The target is a calcium/calmodulin-dependent protein kinase II association-domain-containing protein from Zetaproteobacteria.

Target sequence: MRYILLLVALFFSACTDLDKSQIDELLDQRNASISQKNIETYTDLLSQSYLDNAGHEAIKSMQHIFATFEKIEMVSRDRRIQINGKNHAICEQTYVLKVFSDNEWRKMVKREQLKFERENGHWKISSGL

Starting antibody Fv, numbered sequentially along its heavy (H:) and light (L:) chains, with unprefixed residues below belonging to the target: VH: EVKLQESGPSLVKPSQTLSLTCSVTGDLFLTDDWSWIRQFPGNRLEYMGFVNNGGSSTYNPSLKSRISITRDTSKNQYYLDLNSVTTEDTAVYYCANEDLDYWGQGTTVTVSS VL: DIELTQSPATLSVTPGNSVSISCRASQSLTAPLGFSGLFWYQQKSHESPRLLIKYALFRESGIPSRFSGSGSGTDFTLSINSVETEDLAVYFCQQSKSSPLTFGGGTKLEIK

Predicted starting complex, target first:
């Protein structure tokens, strides 16, 4: 009985670690898509539920932001990922956004909360954008 | 250098259609969406709508039943038609790009009998 | 429609002094990545509007550094440090968060 409980605990820890690693990678892809101004990759990270509600307006806004600033660099730090069951998660993180406009770099630092849903086996950003 | 020039009548009678042309010169206009904005006596600005690169138009709902914005890509011209005008349509009419950072000089249109 | 309320309606200032113009939105103008879809324009007499500030914070190319923008959410400010006589104009805020695009009622800056 003790060994069965230890194996079950290790299995749950490994599943949670994988989910956190997948969300971590998704957020790195988000940072890269913004830094590269890749609207297609950015859109692919969003859940269908988000796209059906506010996503078209948000995508249009993001396209305009990409067109407005000559260069964009985005990184994030202090990620705190919480897995809420099989299909839901939350991340709080700080992002550092640098934009180049009027021959100067300007820095914005924001704390954000993002929510995630699993769609067809893949994590997607579902709110907080 | 991008340059925008509005042209059309300065006086239109009530109930008629107001028709304006925006002529665009320069190399940047082929991919832009083009907007019409008007400014009433007393300085109030109203965004009227735009036409995109593919020829689809989006209008301010307050004008949707009366407005048409179109383009002729071969001439680099953009058109505003406003039907059934009243004296309340008296304004300075501007064309501008989608980002509203290039504006024409504006053309004054008076609606009066 | 998102309403933009500017204050004051008229401002008088002695050259060399600084002024602030307020714009309040009826709804949040927050766009992706924490940008605010708020823009500032200058319109001199008998001229078309001239873009000054993009996304609340960022000067358009060629705009003097005495112009700056601040704010987020619903409350925004255009600041003009060390006002010059050429700054005589009407100033407008404009939002691009939601269709239709809307403008504030304007603030007339007068030079004493």
């Amino acid at each position: 009985m003790r060994y069965i409980l230890l194996l079950v605990a290790l299995f749950f820890s490994a599943c949670t670690d994988l989910d956190k690693s997948q969300i971590d990678e998704l957020l790195d892809q988000r940072n890269a898509s913004i830094s590269q101004k890749n609207i297609e990759t950015y859109t692919d990270l969003l859940s269908q539920s988000y796209l059906d509600n506010a996503g078209h307006e948000a995508i249009k806004s993001m396209q305009h932001i990409f067109a407005t600033f000559e260069k964009i660099e985005m990184v994030s730090r202090d990620r705190r990922i919480q897995i809420n069951g099989k299909n839901h998660a939350i991340c709080e993180q700080t992002y550092v956004l640098k934009v180049f406009s009027d021959n100067e770099w300007r820095k914005m630092v924001k704390r954000e909360q993002l929510k995630f849903e699993r769609e067809n086996g893949h994590w997607k950003i579902s709110s907080g954008l | 250098e991008v340059k925008l020039q509005e042209s059309g009548p300065s006086l239109v009678k009530p109930s008629q259609t107001l028709s304006l042309t925006c002529s665009v010169t320069g190399d940047l206009f082929l991919t832009d969406d083009w907007s019409w904005i008007r400014q009433f006596p007393g300085n109030r600005l109203e965004y009227m709508g735009f036409v995109n690169n593919g020829g689809s138009s989006t209008y301010n709902p307050s004008l949707k039943s009366r407005i048409s914005i179109t383009r002729d890509t071969s001439k680099n011209q953009y058109y505003l038609d406003l039907n059934s005008v009243t004296t309340e349509d008296t304004a300075v009419y501007y064309c501008a790009n989608e980002d509203l950072d290039y504006w024409g000089q504006g053309t004054t249109v008076t609606v009066s009998s | 429609d998102i309403e933009l309320t500017q204050s004051p309606a008229t401002l008088s200032v002695t050259p060399g002094n600084s002024v602030s113009i307020s714009c309040r939105a009826s709804q949040s103008l927050t766009a992706p990545l924490g940008f605010s879809g708020l823009f500032w324009y200058q319109q001199k007499s008998h001229e078309s509007p001239r873009l000054l500030i993009k996304y609340a914070l960022f000067r358009e190319s060629g705009i003097p550094s005495r112009f700056s923008g601040s704010g987020s959410g619903t409350d925004f400010t255009l600041s003009i440090n060390s006002v010059e006589t050429e700054d005589l104009a009407v100033y407008f805020c404009q939002q691009s968060k939601s269709s239709p695009l809307t403008f504030g009622g304007g603030t007339k800056l007068e030079i004493k």

All structures and effects here come from comparing computer predictions, and none has been measured.

What happens with L:F35→Y/L:E60→H, in CDR-L1 and CDR-L2? Computed binding goes down sharply, and no reliable complex is predicted. L:F35 originally rests against the hydrophobic I65, F69, L97 and M108, while L:E60 only grazes D102. An added hydroxyl may fit poorly in that nonpolar patch, though the two substitutions are not tested separately.

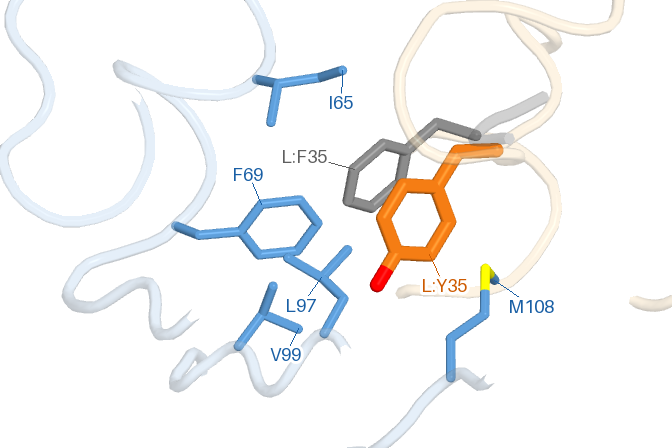
L:F35→Y beside I65, F69, L97, V99 and M108, with the old side chain gray, the new one orange and target residues blue. Only one of the repeated predictions is pictured each time, with dashes for its possible hydrogen bonds; only those that persist from model to model count as bonds in the text.

How does L:P32→N/L:F58→E fare in the same two loops? It is predicted to be strongly deleterious, leaving the binder's placement uncertain. In the baseline, L:P32 lies against helix residues A58, S61 and M62, and L:F58 covers F69, V99, R106 and M108. Both substitutions put polar groups where nonpolar rings pack, so either could be responsible.

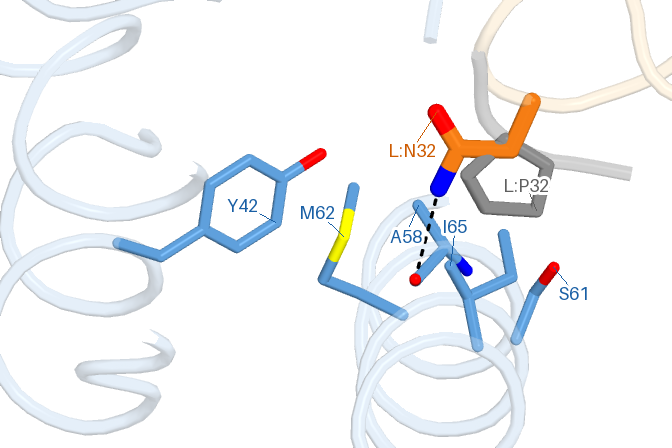
L:P32→N near Y42, A58, S61, M62 and I65.

What about L:F35→I/L:K54→T, which includes a framework position? Predicted affinity decreases steeply, again without a dependable structure. Isoleucine is hydrophobic but lacks the flat ring that meets I65, F69, L97 and M108. Threonine may also be too short to replace L:K54, which leans on T68 and hydrogen-bonds to S101.

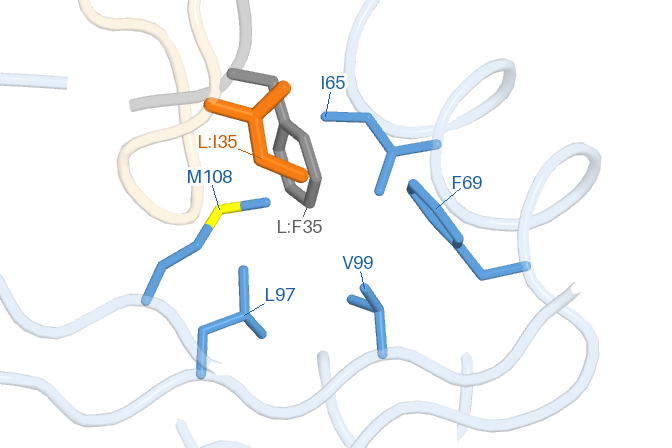
L:F35→I among I65, F69, L97, V99 and M108.

What is the effect of L:L33→I/L:S61→A, in CDR-L1 and CDR-L2? The modelled interaction gets weaker. Like leucine, L:I33 nestles among I34, M62, M74 and L97, with a backbone hydrogen bond to Y95. L:S61 and its replacement both just brush D102. These unchanged contacts do not explain the loss, although isoleucine's earlier branching might suit the pocket less well.

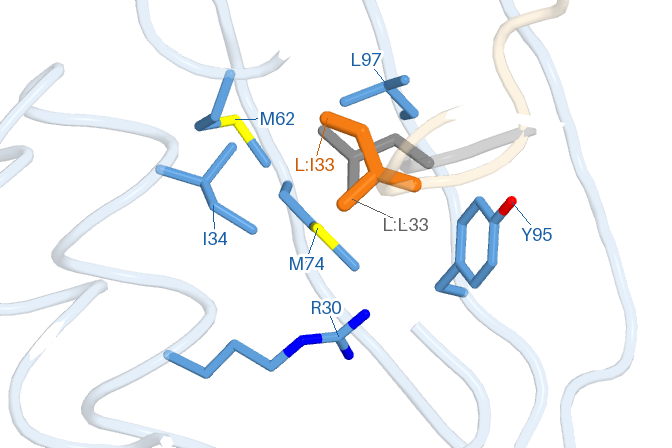
L:L33→I with R30, I34, M62, M74, Y95 and L97.

How does L:A31→V perform in CDR-L1? Computed binding goes up, and this design becomes the baseline. Alanine makes no lasting contact with the target, whereas valine reaches S61 on the helix. Its two extra methyl groups probably fill spare room at the edge of the interface.

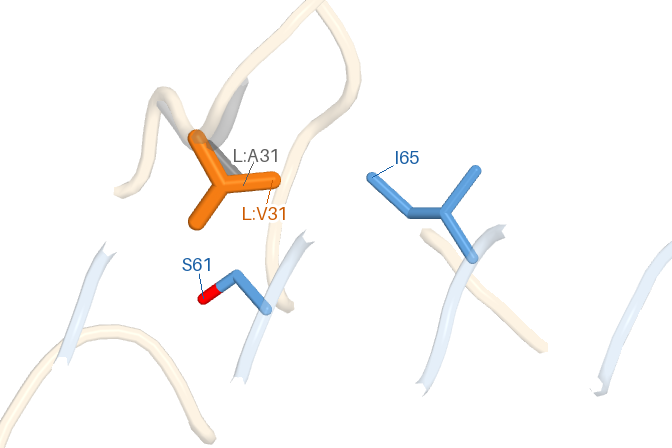
L:A31→V next to S61 and I65.

What comes of L:F35→W/L:K97→H, in CDR-L1 and CDR-L3? The modelled interaction gets much weaker, and no trustworthy arrangement emerges. L:K97 has only marginal contact with E57, so suspicion falls on tryptophan, whose double ring may be too bulky for the space between I65, F69, L97 and M108.

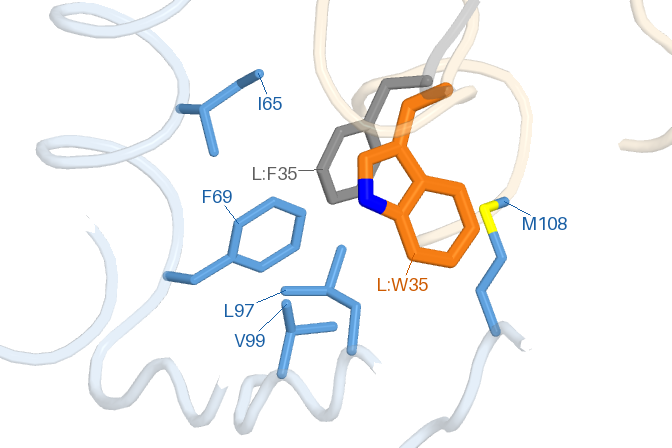
L:F35→W amid I65, F69, L97, V99 and M108.

And L:F35→H/L:S98→T, in those same loops? Predicted affinity decreases greatly, with the complex again unresolved. L:S98 merely skims E57, while histidine brings polar nitrogens to phenylalanine's hydrophobic site. Every replacement of L:F35 has had a companion substitution, but their shared outcome suggests that this site favors both phenylalanine's shape and its nonpolar character.

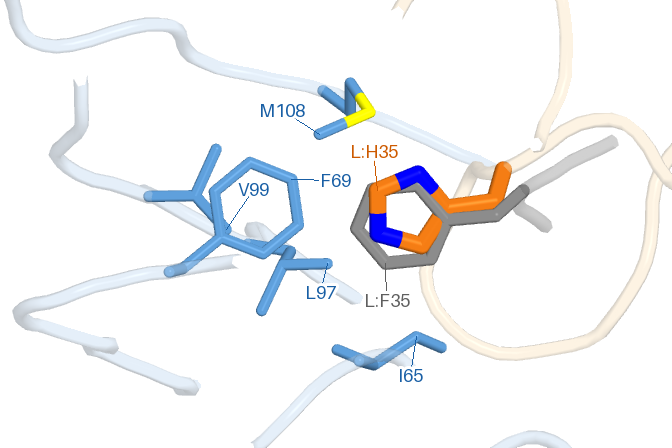
L:F35→H facing I65, F69, L97, V99 and M108.

What does H:E98→D/L:R59→K do in CDR-H3 and CDR-L2? The pair is predicted to be beneficial and joins the baseline. Both keep their charge and their salt bridge, H:D98 with K60 and L:K59 with D102. Elsewhere, the bond from L:K54 to S101 reappears, and L:G34 loses a backbone hydrogen bond to Y95. These shifts neither clearly explain the gain nor show which substitution produces it.

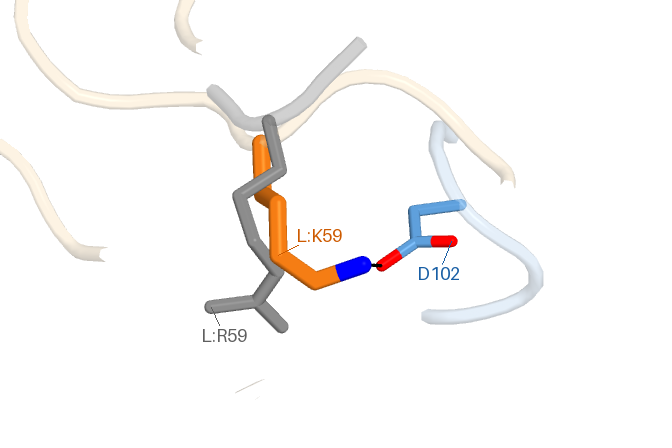
L:R59→K beside D102.

How does the model respond to L:G34→D/L:L57→S, in CDR-L1 and CDR-L2? Predicted affinity increases, and both are carried forward. Glycine hardly meets Y95, M108 and K110, but aspartate lies against K110 and forms a salt bridge with it. Serine keeps leucine's backbone hydrogen bond to R106 and adds one through its side chain. Either new pairing with these basic strand residues could outweigh the packing that H:D99 loses against target H64.

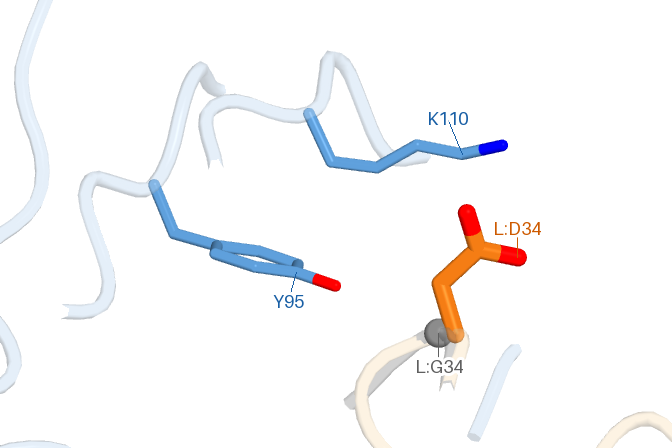
L:G34→D near Y95 and K110.

Where does H:D99→G, in CDR-H3, lead? Computed binding stays about level, so the baseline stands. The hydrogen bond to target H64 disappears, while H:D33 gains a salt bridge with K60 and the backbone of L:S99 bonds to E57. The original bond may contribute little, or the new ones may compensate.

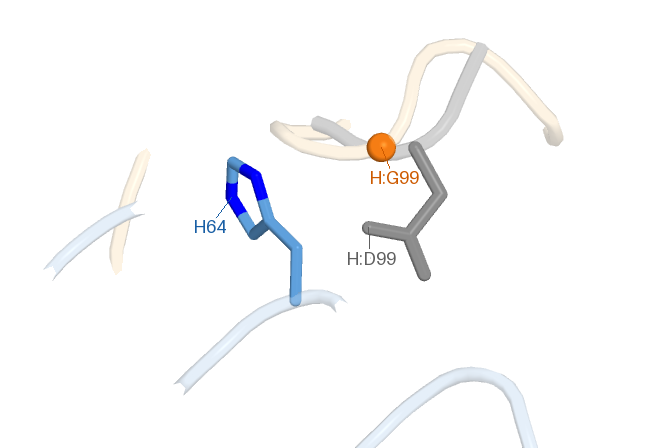
H:D99→G next to target H64.

What follows from L:Y55→I in CDR-L2? Computed binding goes down. Tyrosine hydrogen-bonds to target H64 and spans it along with I65, T68 and F69, whereas isoleucine reaches only the last two. L:S57 also loses both bonds to R106, and L:P32 leaves S61. New contacts from L:F58 to T68 and L:S99 to E57 apparently cannot make up for the missing ring and hydroxyl.

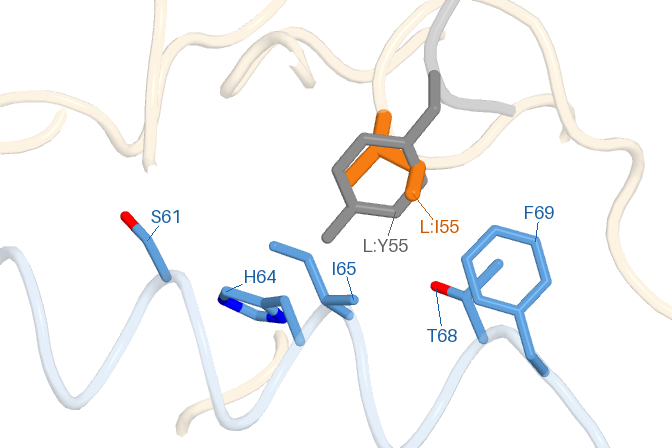
L:Y55→I with target S61, H64, I65, T68 and F69.

How about H:D98→G/L:F39→A, in CDR-H3 and CDR-L1? This combination is predicted to be deleterious. Neither small replacement holds a contact with the target. H:D98 is only loosely in touch with K60 in this baseline, so losing the ring of L:F39 against target H64 is the likelier cause, though unproven.

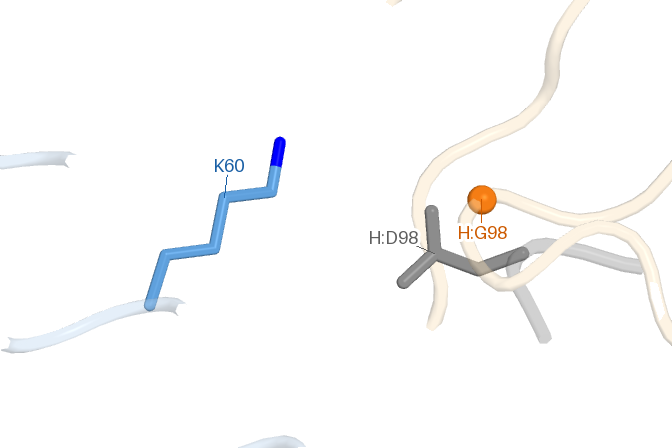
H:D98→G near K60.

What results from L:F58→W in CDR-L2? The modelled interaction gets weaker. Tryptophan retains F69, V99 and R106 and also reaches S101, but L:K59 loses its salt bridge with D102. Farther away, L:P32 trades S61 for M62, and L:S99 bonds to E57. The larger ring may displace its neighbor, so touching more residues need not mean fitting better.

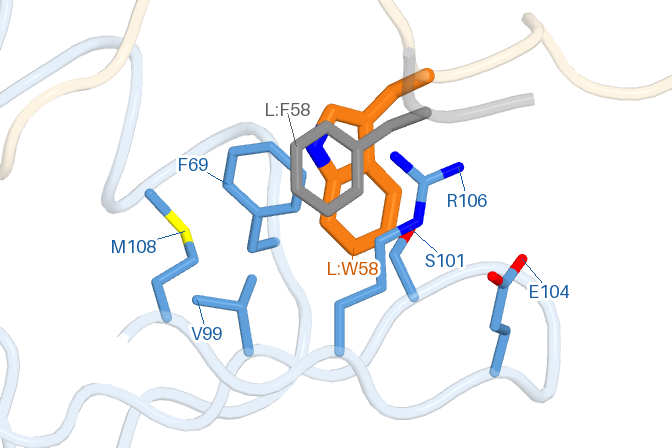
L:F58→W beside F69, V99, S101, E104, R106 and M108.

What is the outcome of L:S98→A in CDR-L3? It is predicted to be neutral and is not kept. Serine and alanine both sit at the fringe near E57, suggesting that the hydroxyl does little. H:D99 resumes packing against target H64 without evident benefit.

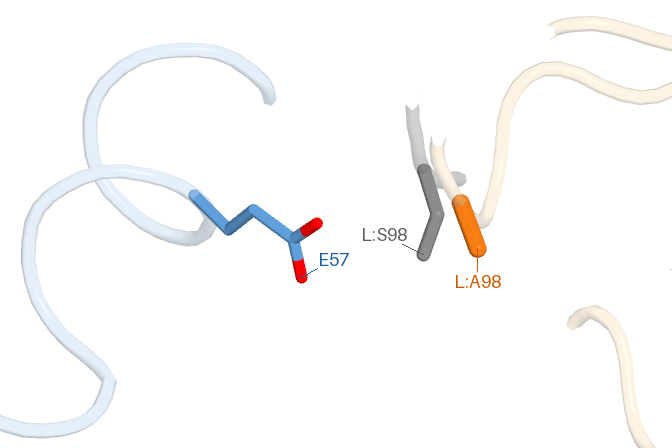
L:S98→A near E57.

How does L:P32→A/L:S99→P turn out, in CDR-L1 and CDR-L3? Predicted affinity is essentially unchanged, and the baseline remains. L:A32 exchanges proline's packing against A58 and S61 for a backbone hydrogen bond to S61, possible because alanine has a free amide hydrogen. L:V31 loses S61, H:D99 settles against target H64, and L:P99 stays as peripheral to E57 as serine. Gains and losses may roughly cancel.

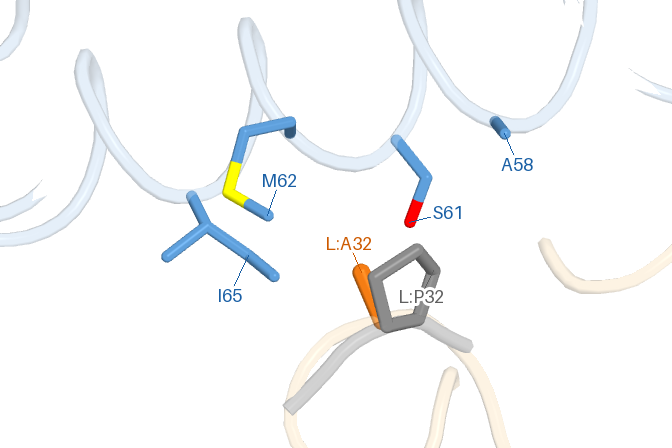
L:P32→A alongside A58, S61, M62 and I65.

The best design overall carries H:E98→D/L:A31→V/L:G34→D/L:L57→S/L:R59→K. Its computed binding is far stronger than the starting design's, and its interface is predicted with confidence.

Final sequence: VH: EVKLQESGPSLVKPSQTLSLTCSVTGDLFLTDDWSWIRQFPGNRLEYMGFVNNGGSSTYNPSLKSRISITRDTSKNQYYLDLNSVTTEDTAVYYCANDDLDYWGQGTTVTVSS VL: DIELTQSPATLSVTPGNSVSISCRASQSLTVPLDFSGLFWYQQKSHESPRLLIKYASFKESGIPSRFSGSGSGTDFTLSINSVETEDLAVYFCQQSKSSPLTFGGGTKLEIK

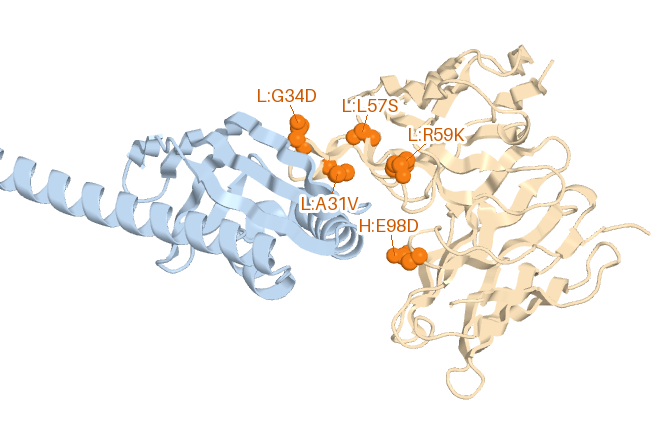
The whole final complex, with the target pale blue, the binder pale orange and side chains that differ from the start as orange spheres.

Against this target, the predictions favor a hydrophobic core supplied by CDR-L1 and CDR-L2. They prefer phenylalanine at L:35 against I65, F69, L97 and M108, tyrosine at L:55 along target H64 to F69, and phenylalanine at L:58 over F69, V99 and R106. Leucine at L:33 in the pocket around M62 and M74, and phenylalanine at L:39 against target H64, also appear worth keeping, on evidence from paired substitutions.

Around that core, the models favor valine at L:31 against S61 and complementary polar groups: aspartate at L:34 for K110, serine at L:57 for R106, lysine at L:59 for D102, aspartate at H:98 near K60, and the original L:K54 for S101. None of these polar choices is tested alone. H:99 and L:98 tolerate the smaller residues tried, as L:32 and L:99 tolerate their joint change. What the predictions suggest avoiding is enlarging the core rings, replacing them with aliphatic side chains, or bringing polar groups into the hydrophobic patch.